User: What is the target, and where does the nanobody sit on it?

Target sequence: MQAHERLITILRSAILSNVRKGRFLIGGVERDFDVFGTEILGNIIRVKFYLDEFEGPVTHASLLDHDYVMLVSGNVNFSKEDDGFMYVFDVPVISGEVVKP

Starting nanobody sequence: QVQLVETGGGLVQAGGSLRLSCATSGFTFSKKAMGWYRQAPGKERELVASIISGGTTEYADSVKGRFTISRDNAKNTISLEMNSLKPDDTAVYYCNIVGDVEYIRKNWGQGTQVTVSS

Predicted starting complex, target first:
Amino acid sequence: MQAHERLITILRSAILSNVRKGRFLIGGVERDFDVFGTEILGNIIRVKFYLDEFEGPVTHASLLDHDYVMLVSGNVNFSKEDDGFMYVFDVPVISGEVVKP
Amino acid sequence: QVQLVETGGGLVQAGGSLRLSCATSGFTFSKKAMGWYRQAPGKERELVASIISGGTTEYADSVKGRFTISRDNAKNTISLEMNSLKPDDTAVYYCNIVGDVEYIRKNWGQGTQVTVSS
């Protein structure tokens, strides 16, 4: 069973309509940022955040919906310097295809 | 003290054009990503265009190809050129920093009303 392009379009729209905030653990403190922009790259939705404040080690990043519920999250390991920094989440749009092991 | 002053709104016929301007002070403008937000009655405020110091821009799908954001780092201003206006573009337009949520929440200006008649 194979997902058609119409279904992929619906899934993209649903993801885009729900993404609202990025939450980053910077120097041990949770900091929330607004979405700077989004980009559709085939079956990937790119969500960009401009980290304009704070310095220190960044150890966790998560993408939140309008209710502040995590949609995507993970441990990261980089240092945020004083300059602004564009952080990017690439969210894959997964087809409803049934795949055998 | 952060100040954000929006100007250039008005009443315009559908298909028309307007250019909004935003004067800023009280922060390091060249360090910040800037954006235009809008809020129609009964709706949440939404980001429609954003720009970083280096000129990279982003647009909401509903305004792509019709709106152009620009910035003048020497004058600490941003602008929004709005073309092919539709009644659905009717809203109060605000400029602000696009970044840390706590910083944004504290510093909204009065906005400038854009009304697009059919």

Reply: The target is an iron-sulfur cluster biosynthesis family protein from Bacillales. The site spans strands and loops, with aromatic Phe33, Phe36, Tyr50 and Phe54 among acidic Asp32, Asp34, Asp52 and Glu53 and basic Lys21, Arg31 and Lys48. All structures and binding outcomes here are computed, with nothing measured experimentally. Numbering runs sequentially along each chain, without an antibody scheme.

User: What happens with tyrosine in place of both Lys32 and Ile52, plus leucine in place of Val98?

Reply: This mutant is computed to be strongly unfavorable, with no reliable pose. Originally, Lys32 in CDR1 forms salt bridges with target Asp52 and Glu53, while Ile52 in CDR2 and Val98 in CDR3 lie against target Phe36. Lost charge or crowding could each be responsible.

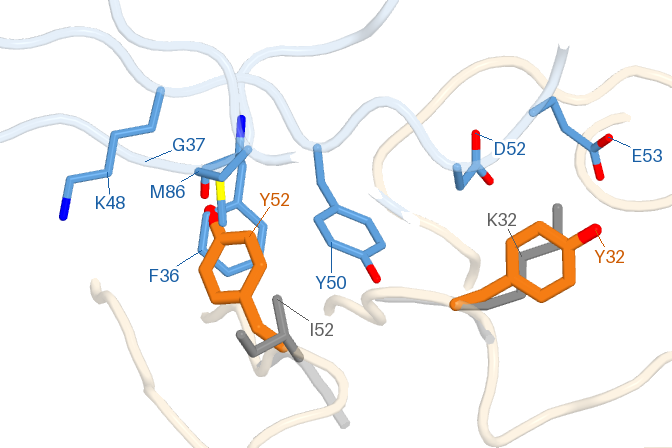
Tyrosines in place of Ile52 and Lys32, overlaid on the earlier pose near target Phe36, Tyr50, Asp52 and Glu53, with old side chains gray, new ones orange and target residues blue. Only one of the repeated predictions is pictured each time, with dashes for its possible hydrogen bonds; the text counts only contacts that most of the models share.

User: And asparagine in place of Lys32, with tyrosine in place of Val101?

Reply: The pair is also computed to be strongly unfavorable, and its placement is uncertain. Neutral asparagine cannot keep the lysine's salt bridges. Val101 in CDR3 rests against target Lys21, Asp32 and Phe33, where tyrosine may be too large, but the two effects cannot be separated.

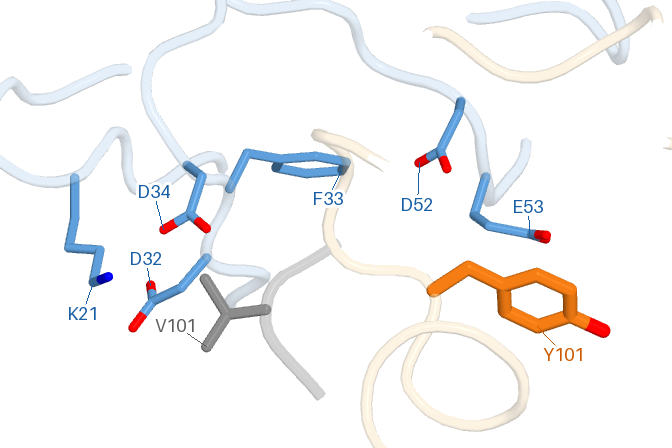
Tyrosine in place of Val101, overlaid on the earlier pose near target Lys21, Asp32 and Phe33.

User: What about histidine in place of Val98?

Reply: This substitution alone is computed to be highly unfavorable. Valine offers a compact, nonpolar surface to target Phe36. The mutant has no dependable pose, but a larger, polar ring probably fits that space poorly.

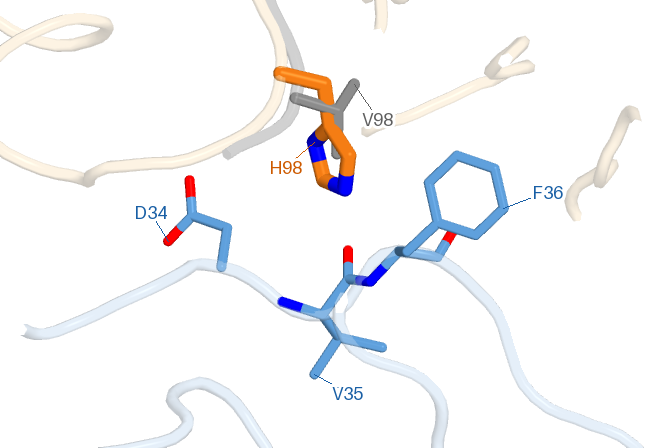
Histidine in place of Val98, with target Asp34, Val35 and Phe36.

User: Phenylalanine in place of Ile104?

Reply: It is computed to be unfavorable, so the starting design remains the current lead. Ile104 in CDR3 leans on target Asp34. An aromatic ring may be awkward beside that carboxylate, although the new contacts cannot be assigned.

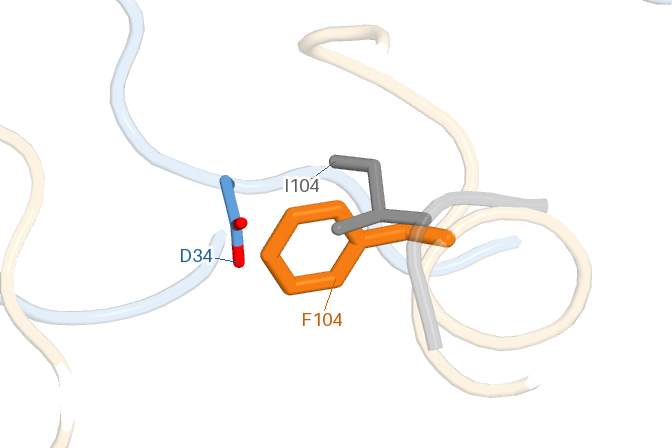
Phenylalanine in place of Ile104, with target Asp34.

User: How does isoleucine in place of Val101 fare?

Reply: It is computed to be favorable, and this mutant becomes the current lead. The backbone hydrogen bond to target Asp32 survives, as does packing against Asp32 and Phe33. Contact with target Asp34 appears, while Lys21 drops out in this model. One extra carbon plausibly extends the packing while preserving a branched shape suited to an extended backbone.

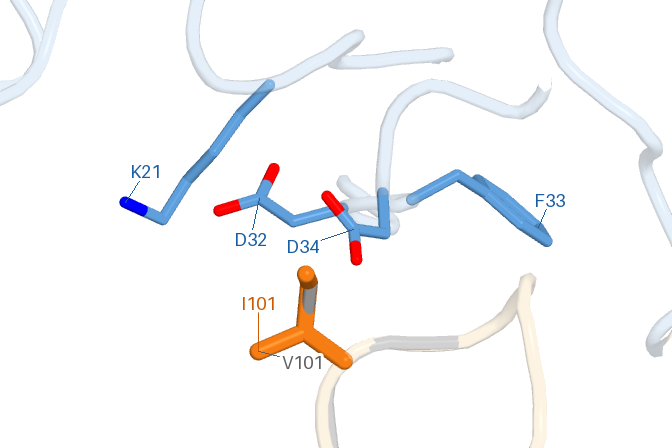
Isoleucine in place of Val101, with target Lys21, Asp32, Phe33 and Asp34.

User: Phenylalanine in place of Ala33, together with tryptophan in place of Glu58?

Reply: Together they are computed to be strongly unfavorable, leaving no credible pose. Ala33 in CDR1 sits against target Phe36 and Tyr50, while Glu58 in CDR2 touches Phe36 and forms a salt bridge with target Lys48. The large rings may overfill this region, and tryptophan cannot supply the negative charge.

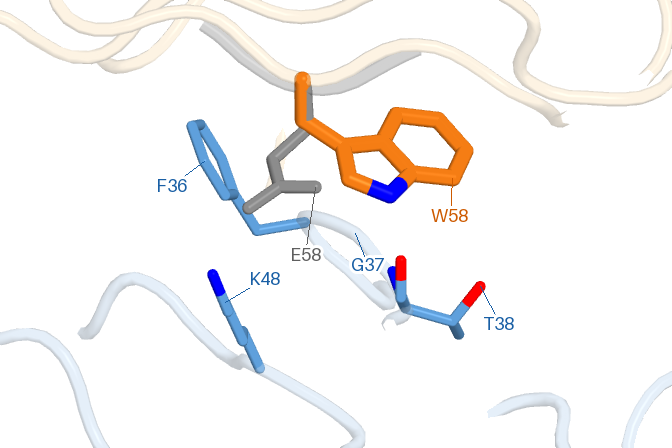
Tryptophan in place of Glu58, overlaid on the earlier pose near target Phe36, Gly37 and Lys48.

User: What does valine in place of Ile52 do?

Reply: The change is computed to be unfavorable. Both side chains reach target Phe36 and Tyr50, so the contacts alone do not explain it. The shorter valine may cover those rings less fully.

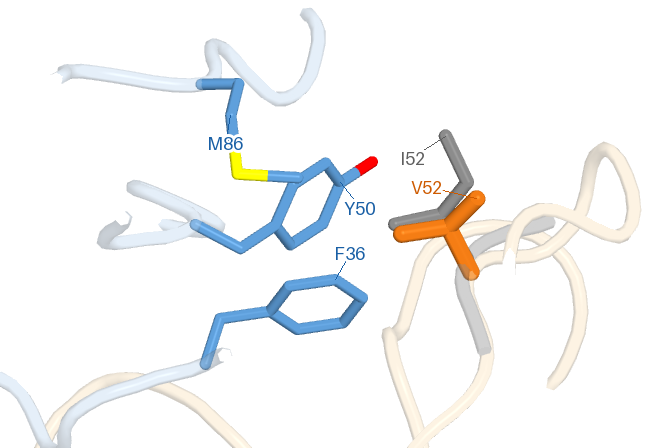
Valine in place of Ile52, with target Phe36, Tyr50 and Met86.

User: Arginine in place of Lys31, asparagine in place of Ser50 and lysine in place of Arg105?

Reply: This combination is computed to be very unfavorable and cannot be placed with confidence. In the current lead, Lys31 in CDR1 pairs with target Asp82, Ser50 in CDR2 touches target Phe36 and hydrogen-bonds to its backbone, and Arg105 has no stable partner. Asparagine might disrupt that hydrogen bond, but no substitution is isolated.

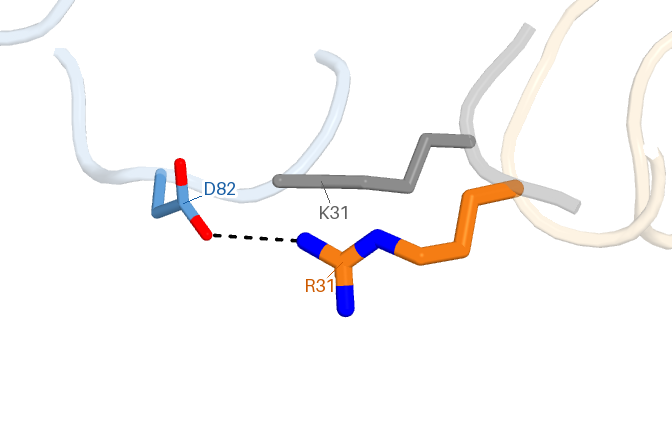
Arginine in place of Lys31, with target Asp82.

User: And arginine in place of Lys31 with valine in place of Lys32?

Reply: Again the result is computed to be strongly unfavorable, without a trustworthy pose. Arginine retains the charge that pairs with target Asp82, whereas valine removes the one facing Asp52 and Glu53. Valine is the likelier cause on chemical grounds, though arginine is not cleared.

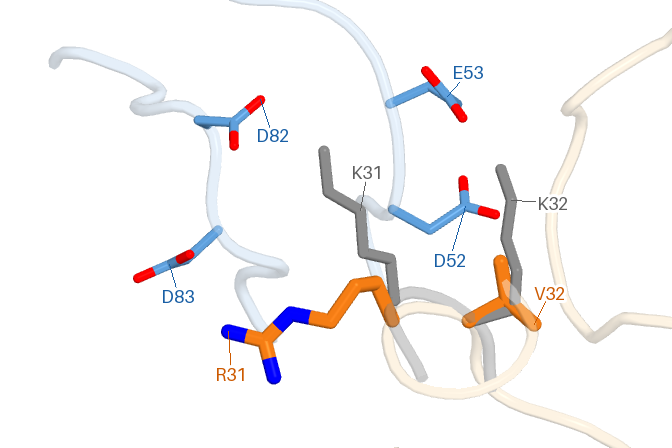
Arginine in place of Lys31 and valine in place of Lys32, overlaid on the earlier pose near target Asp52, Glu53 and Asp82.

User: What about leucine in place of Ile51, alanine in place of Thr57 and tyrosine in place of Asp100?

Reply: The trio is computed to be favorable, and all three enter the current lead. In CDR3, Tyr100 keeps the aspartate's packing against target Phe33 and Phe54 and its backbone hydrogen bond to Asp52, and adds contacts with target Arg31 and Glu53. A broad, neutral ring plausibly suits this aromatic, partly acidic patch better than a carboxylate. In CDR2, position 51 still only grazes target Phe36 and position 57 has no lasting contact, so tyrosine is a likely but unproven source of the gain.

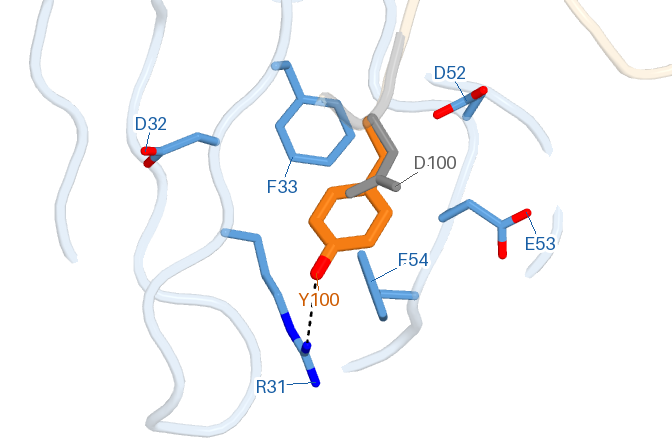
Tyrosine in place of Asp100, with target Arg31, Phe33, Glu53 and Phe54.

User: Isoleucine in place of Gly99?

Reply: That is computed to be strongly unfavorable, and the pose becomes uncertain. Gly99 in CDR3 makes a backbone-to-backbone hydrogen bond with target Asp34. Such a close approach may leave no room for a branched side chain.

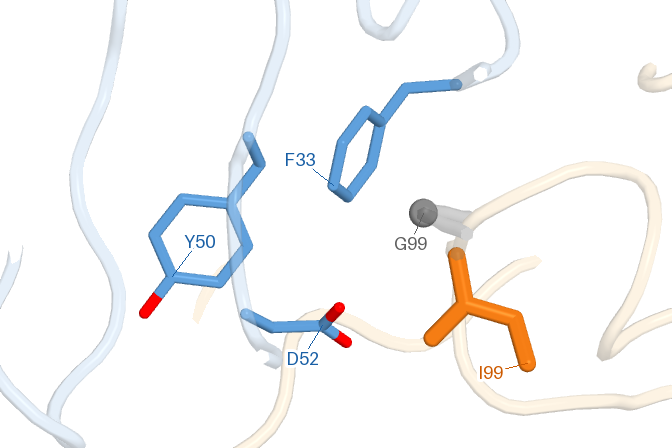
Isoleucine in place of Gly99, with target Phe33, Tyr50 and Asp52.

User: Phenylalanine in place of Tyr100?

Reply: The effect is computed to be neutral, so tyrosine stays. Phenylalanine meets the same target residues and keeps the backbone hydrogen bond to Asp52, suggesting that the hydroxyl contributes little.

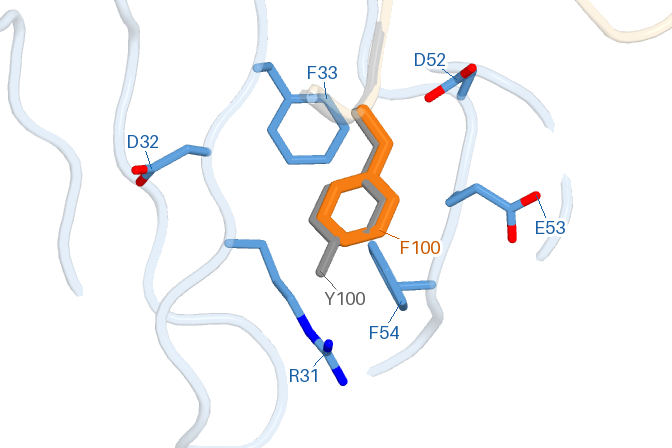
Phenylalanine in place of Tyr100, with target Arg31, Phe33, Glu53 and Phe54.

User: How about leucine in place of Ile101?

Reply: It is computed to make little difference, and isoleucine is retained. In this background, both touch target Lys21, Asp32, Phe33 and Asp34 and bond to the Asp32 backbone. Aliphatic size seems to matter more than where the side chain branches.

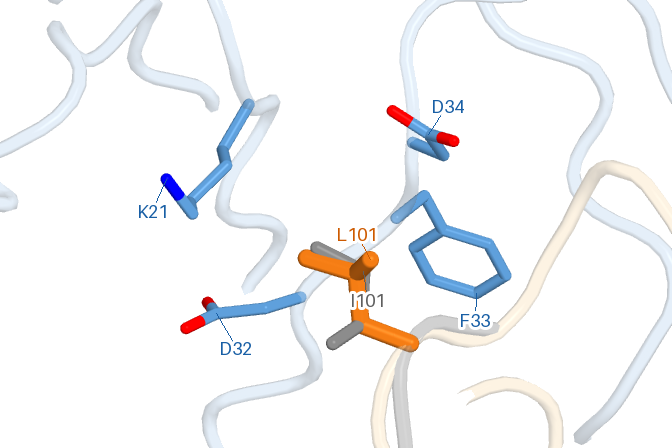
Leucine in place of Ile101, with target Lys21, Asp32, Phe33 and Asp34.

User: Isoleucine in place of Arg105?

Reply: This mutant is computed to be neutral and is not carried forward. Neither residue engages the target consistently, which probably explains why this CDR3 position tolerates losing its charge.

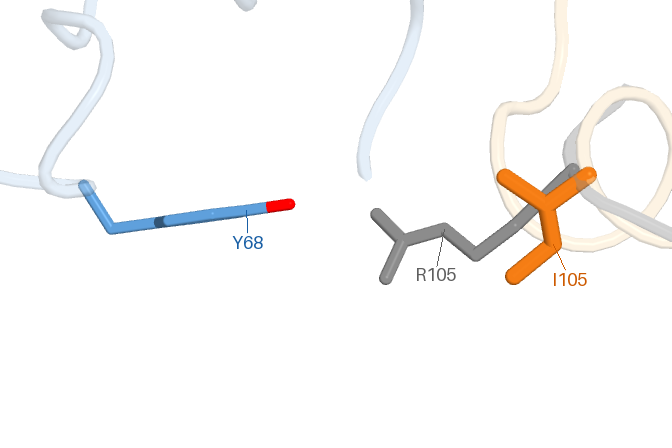
Isoleucine in place of Arg105, with target Tyr68.

User: What happens with proline in place of Gly99?

Reply: Proline is computed to be highly unfavorable, with no convincing pose. It lacks an amide hydrogen and restricts the backbone, either of which could upset the pairing with target Asp34. Since isoleucine also fares badly, glycine's small size or flexibility probably matters.

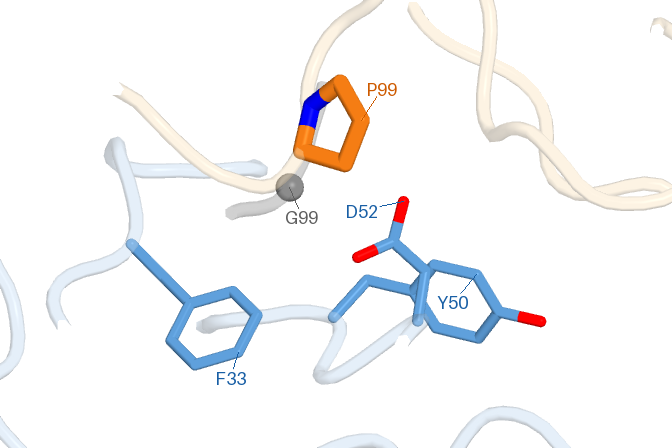
Proline in place of Gly99, with target Phe33, Tyr50 and Asp52.

User: And leucine in place of Lys32?

Reply: On its own, it is computed to be strongly unfavorable, and the complex is poorly defined. Leucine can replace neither the salt bridges to target Asp52 and Glu53 nor the lysine's hydrogen bond to the Asp52 backbone. Every mutant lacking this lysine does badly, suggesting that its charged tip is an anchor.

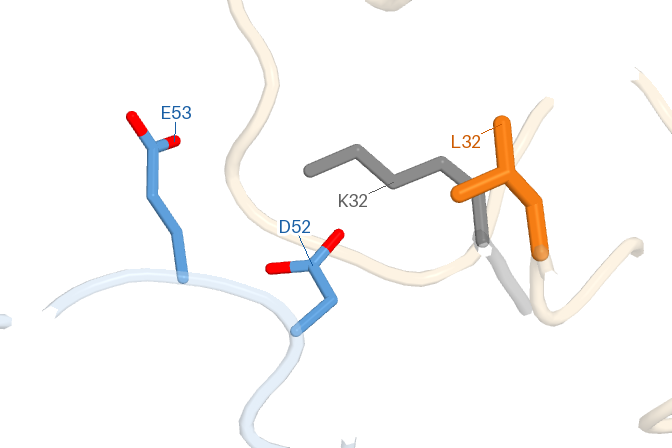
Leucine in place of Lys32, with target Asp52 and Glu53.

User: Serine in place of Glu102, with glycine in place of Ile104?

Reply: These CDR3 substitutions are computed to be favorable, and both join the current lead. Position 102 has no persistent contact before or after. Ile104 by now only brushes target Asp34, and Gly104 lightly touches target Tyr68. Target Asp34 gains a hydrogen bond from the binder's Gly99 backbone and loses one from binder Tyr37. Less bulk may let the loop settle, consistent with phenylalanine's poor showing at 104, but removing a negative charge near an acidic surface could also help.

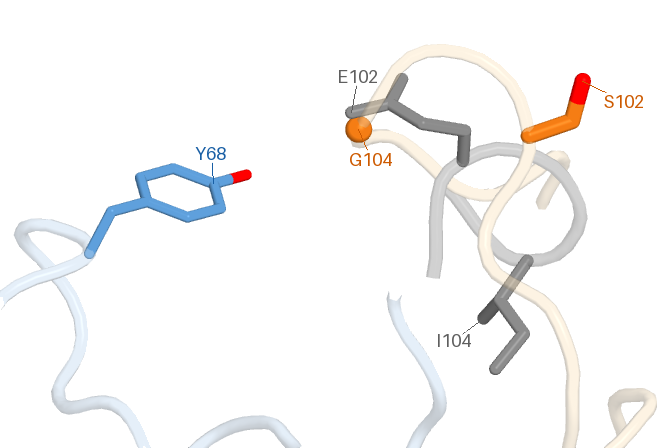
Glycine in place of Ile104 and serine in place of Glu102, with target Tyr68 and the old binder overlaid on the new pose.

User: Which design comes out best overall?

Reply: The current lead does, and it is computed to be far more favorable than the start, with a confidently modelled interface. It carries Leu51, Ala57, Tyr100, Ile101, Ser102 and Gly104.

Its sequence: QVQLVETGGGLVQAGGSLRLSCATSGFTFSKKAMGWYRQAPGKERELVASLISGGTAEYADSVKGRFTISRDNAKNTISLEMNSLKPDDTAVYYCNIVGYISYGRKNWGQGTQVTVSS

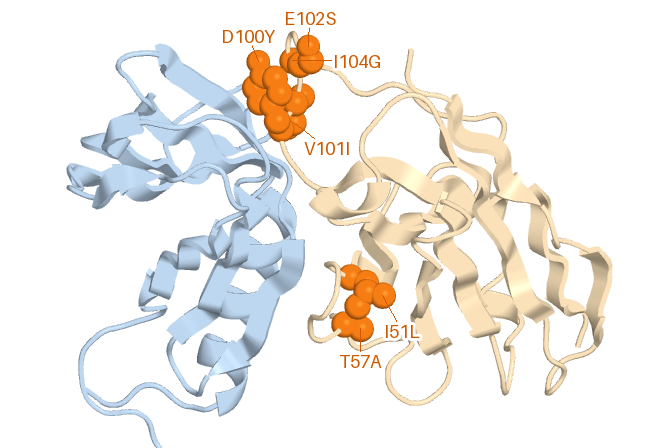
The whole final complex, with the target pale blue, the binder pale orange and side chains that differ from the start as orange spheres.

User: So what does this target want from a binder?

Reply: The predictions favor a close fit around target Phe36, supplied by binder Ala33, Leu47, Ser50, Ile52 and Val98, with complementary charges nearby. Binder Lys32, facing target Asp52 and Glu53, is the best-supported charge. Binder Glu58, Glu44 and Lys106 also pair with target Lys48, Arg20 and Asp34 respectively, though none is tested alone.

In CDR3, they favor glycine at 99 for backbone pairing, an aromatic ring at 100, and isoleucine or leucine at 101. Serine at 102 and glycine at 104 are favored as a pair, while 105 appears tolerant. They argue against neutralizing Lys32, shortening Ile52, replacing Gly99, putting phenylalanine at 104, or crowding target Phe36 with large rings.